The target was the protein component of ribonuclease P from Candidatus Kaiserbacteria: MTRDVRLKRADVAAFGRPSKRFHGALFSLSVAPLPPVRQWAYACIVSKRVAGKATHRNRIKRRCREAARRSLKEFPPQKPAALVFRAKEAAGEATFADIDADVRALVDKIARTGYNLSQ

The starting design was a 69-residue minibinder: MSWEDLDDEVEAAVELLIQLAEYASESGDGDYRFILEDDDGNTTAVVLDHSEESIDSLRRALRYLLRSS

This is the structural model for those sequences.
């Protein structure tokens, strides 16, 4: 059975241009509403300003996604949420351990503050 | 918005929507059809399956949706 999910331009734009962000040393994190069919989803944005080569950007993205997956499995949000990480320039030369620590701290901050999905 | 920023926004949305579709498949909810509506009320429907063609269709639809601002 096919399930329809309706999204307006504004809903999709919120994934990448949030009204509120939480900041770490290597990433900023934004939380946007997610259709209530999953507890969470995550994405990692790495601009060319952070890393000029696509292979480098993809490596940063992959490391960020793995860190997010591990952290969210341990500390899932209570409400359906889209978590969008945006790399800062410092992430360009960061190790996986640094990325993992920064992402975990951001996820922990969201869990402890009881974030509000209202924009 | 620069073209680079648009590409980043599109790929983030693709990542999120793929995860929704994967969750539905694992939970037995079936497939997702995404109905994307622009500011003029025009809609585009994309059904995600596991093919690269469906992912490319989603990417194109999202790019179109986000390029008008």
């Amino acid at each position: 059975m096919t399930r329809d999910v309706r999204l307006k331009r504004a809903d999709v734009a919120a994934f990448g241009r949030p009204s509120k962000r939480f900041h770490g040393a290597l990433f900023s994190l934004s939380v946007a509403p997610l259709p209530p069919v999953r507890q969470w989803a995550y994405a990692c944005i790495v601009s060319k300003r952070v890393a000029g080569k696509a292979t480098h950007r993809n490596r940063i993205k992959r490391r960020c996604r793995e860190a997010a997956r591990r952290s969210l499995k341990e500390f899932p949000p209570q409400k359906p949420a889209a978590l969008v990480f945006r790399a800062k320039e410092a992430a360009g030369e960061a190790t996986f351990a640094d990325i993992d620590a920064d992402v975990r701290a951001l996820v922990d901050k969201i869990a402890r503050t009881g974030y509000n999905l209202s924009q | 918005m620069s073209w680079e920023d648009l590409d980043d926004e599109v790929e983030a949305a693709v990542e999120l929507l793929i995860q929704l579709a994967e969750y539905a498949s694992e939970s037995g909810d079936g497939d997702y059809r995404f109905i994307l509506e622009d500011d003029d009320g025009n809609t585009t429907a994309v059904v995600l399956d596991h093919s690269e063609e469906s992912i490319d269709s989603l990417r194109r639809a999202l790019r179109y949706l986000l390029r008008s601002s």

In the starting model, the binder's strand paired with the target's N-terminal stretch, Met1 to Arg9, through backbone hydrogen bonds. Its first helix lay across target Phe15 and Ala41 to Ile45, and its second met target Arg9, Val12 and Ala13. All structures and binding effects here are computed predictions, and experiments could show something different.

Trial 1, E15W+Q19W+Y23Q, underperformed the starting design in silico. The first helix lost a salt bridge from position 15 to target Arg65, a hydrogen bond from position 19 to the backbone of target Tyr42, and contact between position 23 and target Arg38. Both tryptophans lay against the target, but their bulk apparently did not compensate.

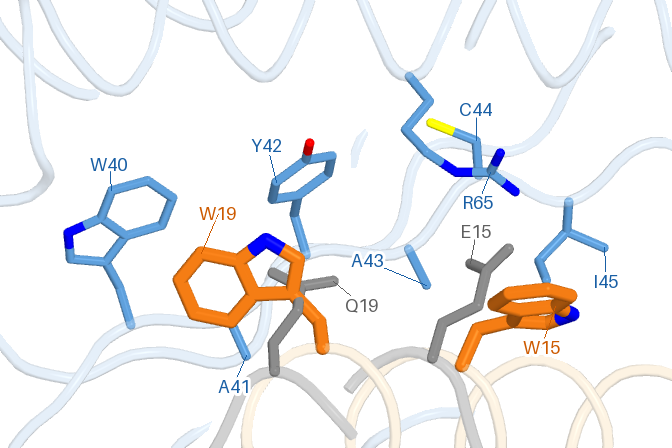
Q19W and E15W beside target Trp40 to Ile45 and Arg65, with old side chains gray, new ones orange and target residues blue. Dashes in these pictures mark polar contacts in a single prediction; only those that persist from model to model count as bonds in the text.

Trial 2 made Q19I+L36V, and the predicted effect was strongly negative. Binder Ile19 had no polar side chain to bond to the backbone of target Tyr42, while the shorter Val36 scarcely reached target Leu7. The strand's backbone bond to target Arg9 also disappeared. Either swap could have been responsible.

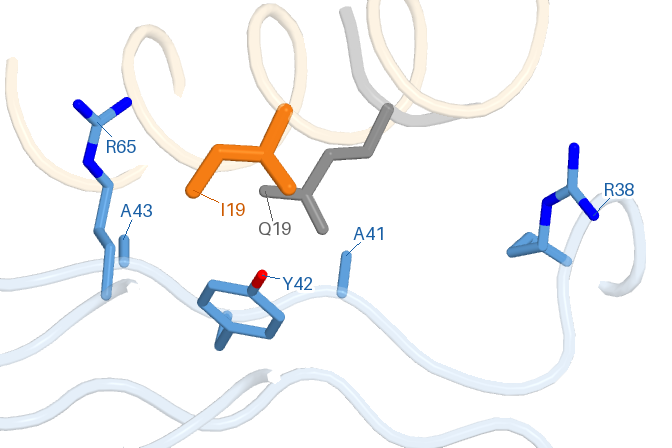
Q19I near target Ala41, Tyr42 and Ala43.

In trial 3, L20K+L66N was predicted to impair binding severely. On the first helix, Lys20 touched target Val37 in place of Leu34 and Arg38. On the second, Asn66 lost target Ala13 and a backbone hydrogen bond to target Arg9. Polar side chains probably suited these largely nonpolar patches poorly.

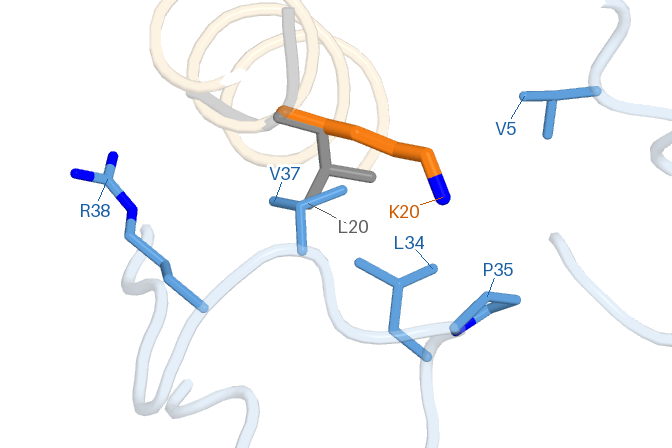
L20K among target Leu34, Pro35, Val37 and Arg38.

Trial 4, L16I+D31L, outperformed the start in silico and became the current lead. Binder Ile16 still sat against target Phe15, Ala41, Ala43 and Ala82, though no longer Tyr42. Binder Leu31 kept the backbone bonds to target Met1 and Arg3. The contacts did not explain the gain.

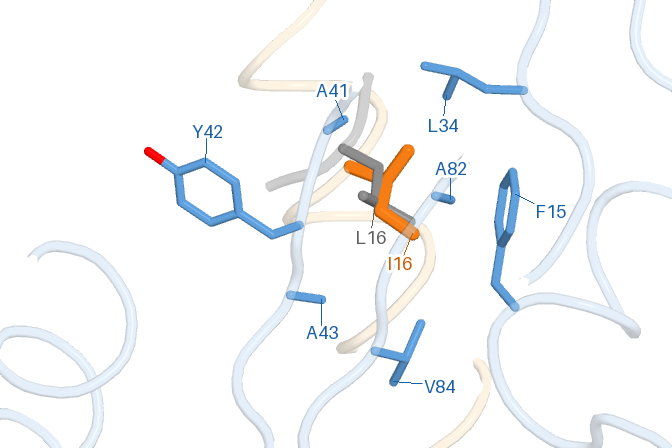
L16I amid target Phe15, Ala41, Tyr42, Ala43 and Ala82.

Trial 5 tried E9D+S69Q, with a neutral predicted effect, and was not kept. Binder position 9 moved its salt bridge from target Arg17 to Arg86, perhaps an even trade. The binder's last residue gave up a hydrogen bond to target Arg9 without evident cost.

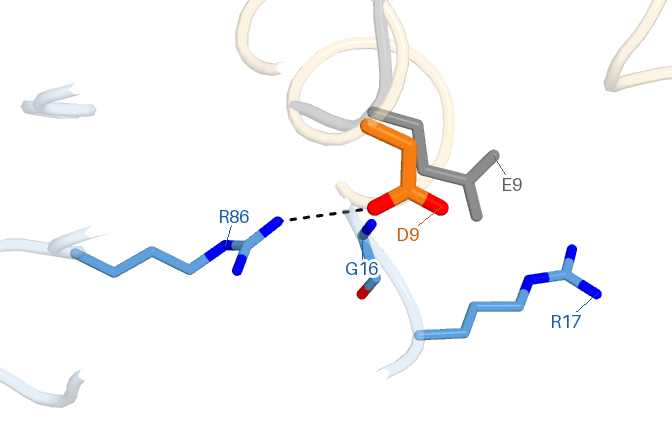
E9D with target Gly16, Arg17 and Arg86.

Y23E+R33F, in trial 6, underperformed the current lead in silico. Binder Glu23 formed a salt bridge with target Arg38, where tyrosine had simply rested. On the strand, however, Phe33 could not replace arginine's salt bridge to target Asp4, and binder Leu31 lost its backbone bond to target Arg3. These losses may have outweighed the new charge pair.

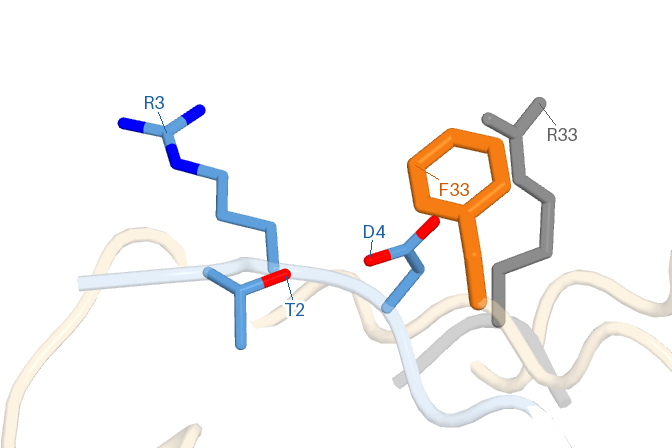
R33F beside target Thr2, Arg3 and Asp4.

Trial 7, E37Q+S69A, left predicted binding about the same, so the lead stood. Binder Gln37 stopped touching target Lys8 but retained the backbone bonds to target Leu7 and Arg9. Binder Ala69 dropped serine's hydrogen bond to target Arg9, again suggesting that it was dispensable.

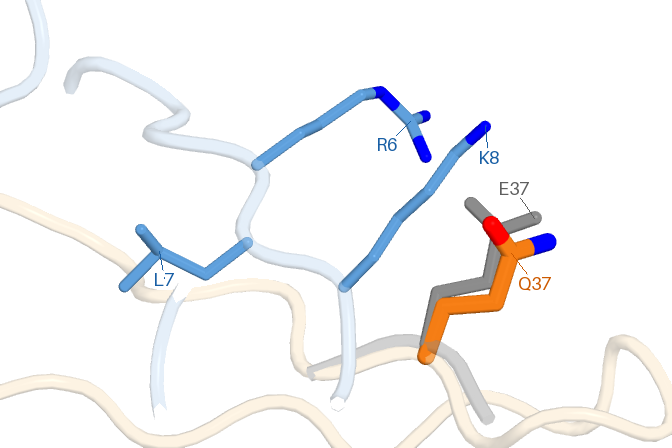
E37Q alongside target Arg6, Leu7 and Lys8.

For trial 8, E4D+L20K+D29E, the predicted effect was negative. Binder positions 4 and 29 had only grazed the target, whereas Leu20 had nestled against target Leu34, Pro35, Val37 and Arg38. Lysine hydrogen-bonded to the backbone of Pro35 but kept only the Val37 packing. As in trial 3, lost hydrophobic contact was a plausible cause.

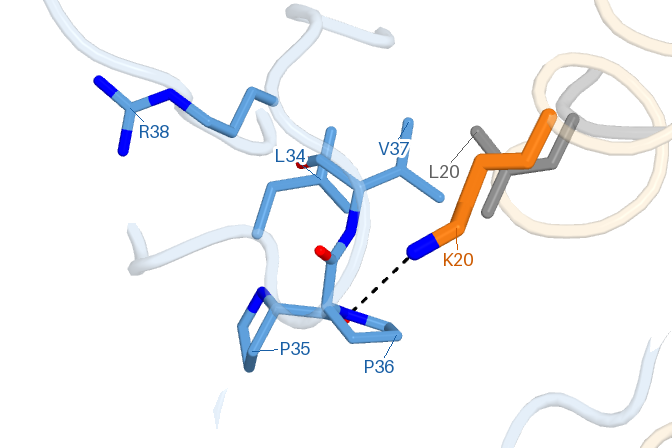
L20K against the target loop from Leu34 to Arg38.

Trial 9 introduced R33M+L65M and was predicted to impair binding. Binder Met65 reproduced leucine's contacts with target Arg9 and Val12. Binder Met33 preserved the strand pairing but lost the salt bridge to target Asp4, making it the likelier culprit.

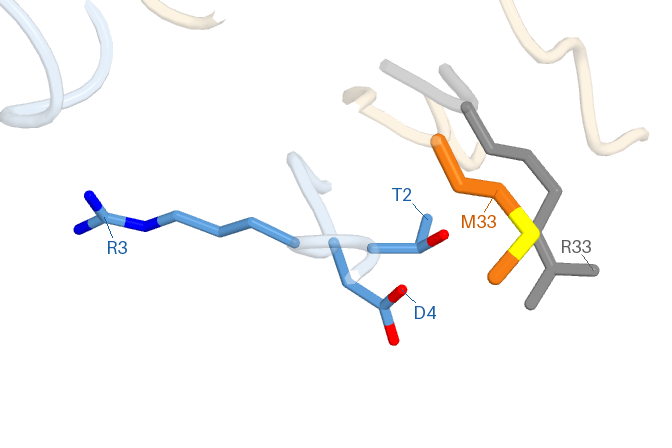
R33M next to target Thr2, Arg3 and Asp4.

In trial 10, E4R+A12S+D39S underperformed in silico. Binder Ala12 had rested on target Ile45, which the more polar serine hardly met, and binder positions 4 and 39 lost their faint contacts. The whole binder also shifted, with its Glu15 moving from target Ala43 toward Ile45 and Lys61, so the cause was hard to localize.

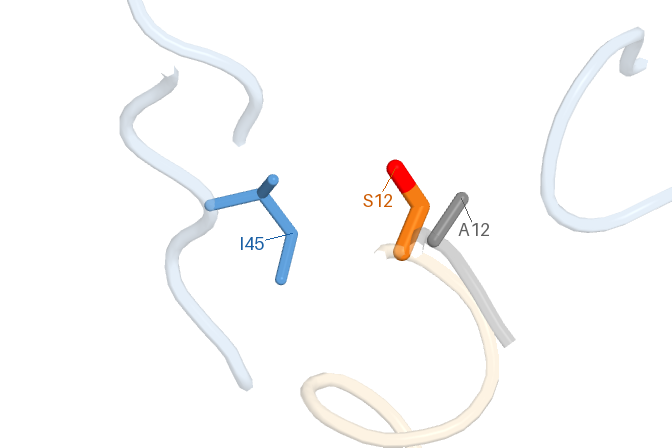
A12S near target Ile45, with the old binder laid onto the new pose.

Trial 11, D8E+E9T+E15Q, had a positive predicted effect and became the current lead. The longer binder Glu8 stayed on target Ile45 and reached target Arg86 for a salt bridge, while binder Thr9 gave up the one to target Arg17. Binder Gln15 lost the bridge to target Arg65 but kept a hydrogen bond that the previous lead made to the backbone of target Cys44. Nearby, binder Glu11 gained target Ile45 and Lys61, and binder Ala13 met target Phe15. The helix may have fitted better overall, though no single swap could be credited.

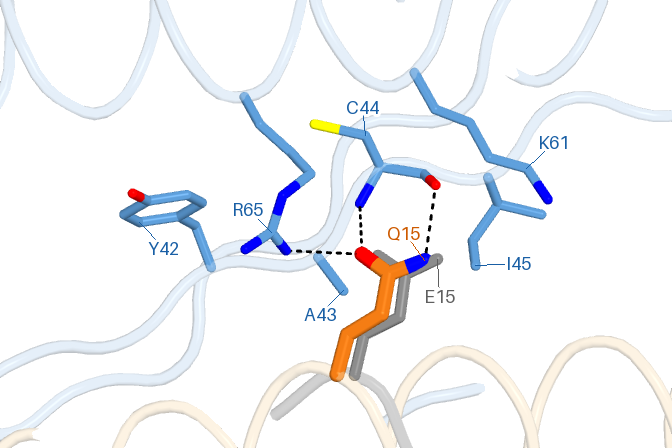
E15Q with target Ala43, Cys44, Lys61 and Arg65.

Trial 12 made R33L+F34W, which underperformed by a wide margin in silico. Binder position 33 lost both its salt bridge to target Asp4 and its backbone bonds to target Arg3 and Val5. Binder Trp34 only brushed target Val5, where phenylalanine had sat snugly. Together, the swaps seemed to have partly unzipped the paired strands.

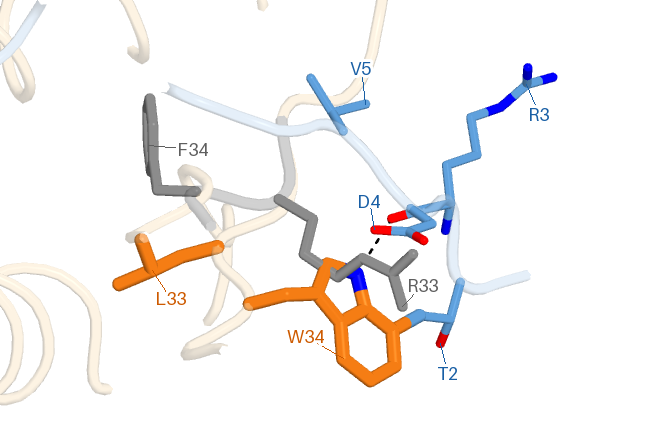
R33L and F34W near target Thr2 to Val5, with the old binder laid onto the new pose.

Q19D+Y23R, in trial 13, performed on a par with the lead in silico and was not adopted. Unlike tryptophan and isoleucine earlier, binder Asp19 preserved the hydrogen bond to the backbone of target Tyr42, and it added a salt bridge to target Arg65. Binder Arg23 left target Arg38 and Gln39 to bond with Tyr42, but came close to target Arg69, where repulsion may have offset the gains.

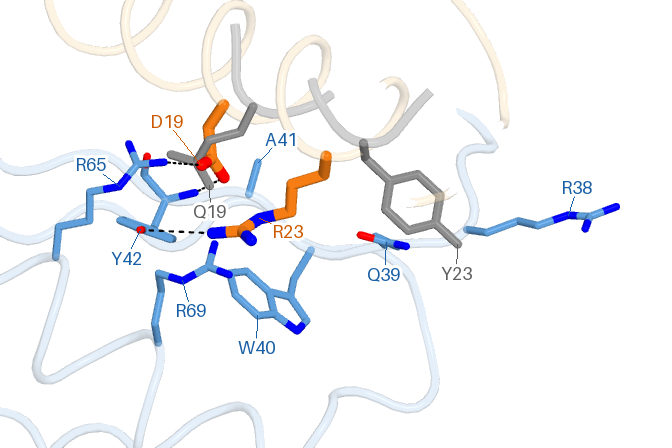
Q19D and Y23R among target Arg38, Tyr42, Arg65 and Arg69.

Trial 14, E37W+L65Q, was predicted to impair binding. Binder position 37 lost a salt bridge to target Arg6, contact with Lys8 and a backbone bond to Arg9. Binder Gln65 bonded to the backbone of target Leu7 but left target Val12. A frayed strand end and reduced nonpolar contact could both have contributed.

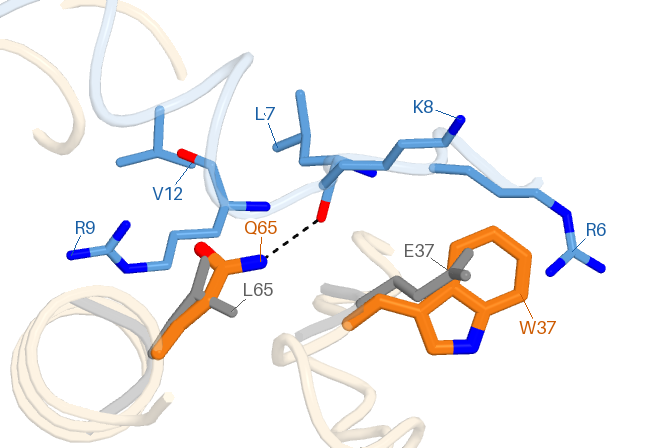
E37W and L65Q beside target Arg6 to Arg9 and Val12.

With Q15M+L62F in trial 15, the predicted effect was negative. Binder Phe62 touched target Val12 as leucine had. Binder Met15 lay against target Ala43 and Arg65 but lacked the hydrogen bond to the backbone of Cys44. Along with the tryptophan in trial 1, this suggested that position 15 preferred a polar tip.

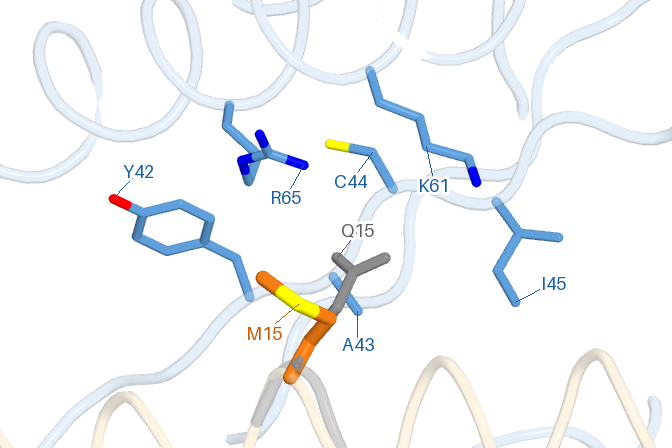
Q15M near target Ala43, Cys44 and Arg65.

Trial 16, D29G+Y32L, was predicted to improve binding and became the current lead. Binder Leu32 covered target Arg3, Val5 and Val37 just as tyrosine had, and loop position 29 remained peripheral. Elsewhere, binder Asp5 paired with target Arg17, and binder Leu20 and Tyr23 gained target Pro35 and Val37, respectively. A smaller side chain or a more flexible loop may have let the helix settle closer.

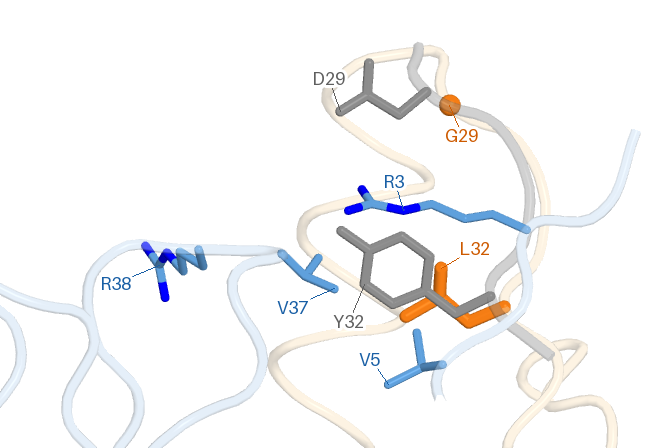
Y32L and D29G with target Arg3, Val5, Val37 and Arg38.

In trial 17, R33N+D38E made little predicted difference and was not kept. Binder position 38 had no lasting target contact either way. Binder Asn33 retained the strand pairing, touched target Thr2 and hydrogen-bonded to target Asp4, suggesting that a neutral polar partner could stand in for the salt bridge.

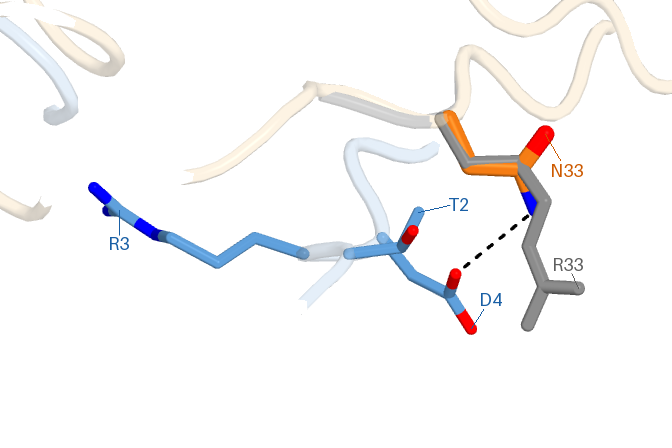
R33N facing target Thr2, Arg3 and Asp4.

The best design was the lead from trial 16, which carried D8E+E9T+E15Q+L16I+D29G+D31L+Y32L and far outperformed the start in silico, with a confidently modelled interface: MSWEDLDETVEAAVQILIQLAEYASESGGGLLRFILEDDDGNTTAVVLDHSEESIDSLRRALRYLLRSS

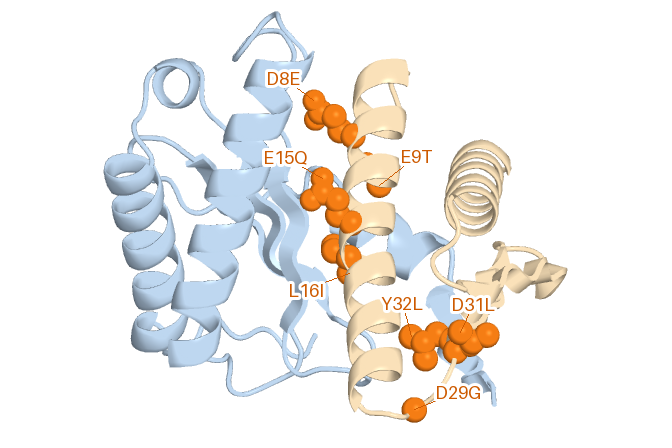
The final complex, with the target pale blue, the binder pale orange and side chains that differ from the start as orange spheres.

For this target, the predictions favored a binder strand whose backbone at positions 31, 33, 35 and 37 paired with target Met1 to Arg9. They favored nonpolar side chains at binder positions 32, 34 and 36 over target Val5 and Leu7, and arginine or asparagine at 33 facing target Asp4. On the first helix, they favored alanine at 12 and aliphatic residues at 16 and 20, with polar groups at 15 and 19 to bond the backbone of target Cys44 and Tyr42. On the second, leucines at 62, 65 and 66 suited the patch around target Val12. Because swaps always came in groups, these preferences remained inferences. The predictions argued against hydrophobic residues at binder positions 15, 19 and 33, lysine at 20, polar residues at 12, 65 and 66, and tryptophan at 34 or 37.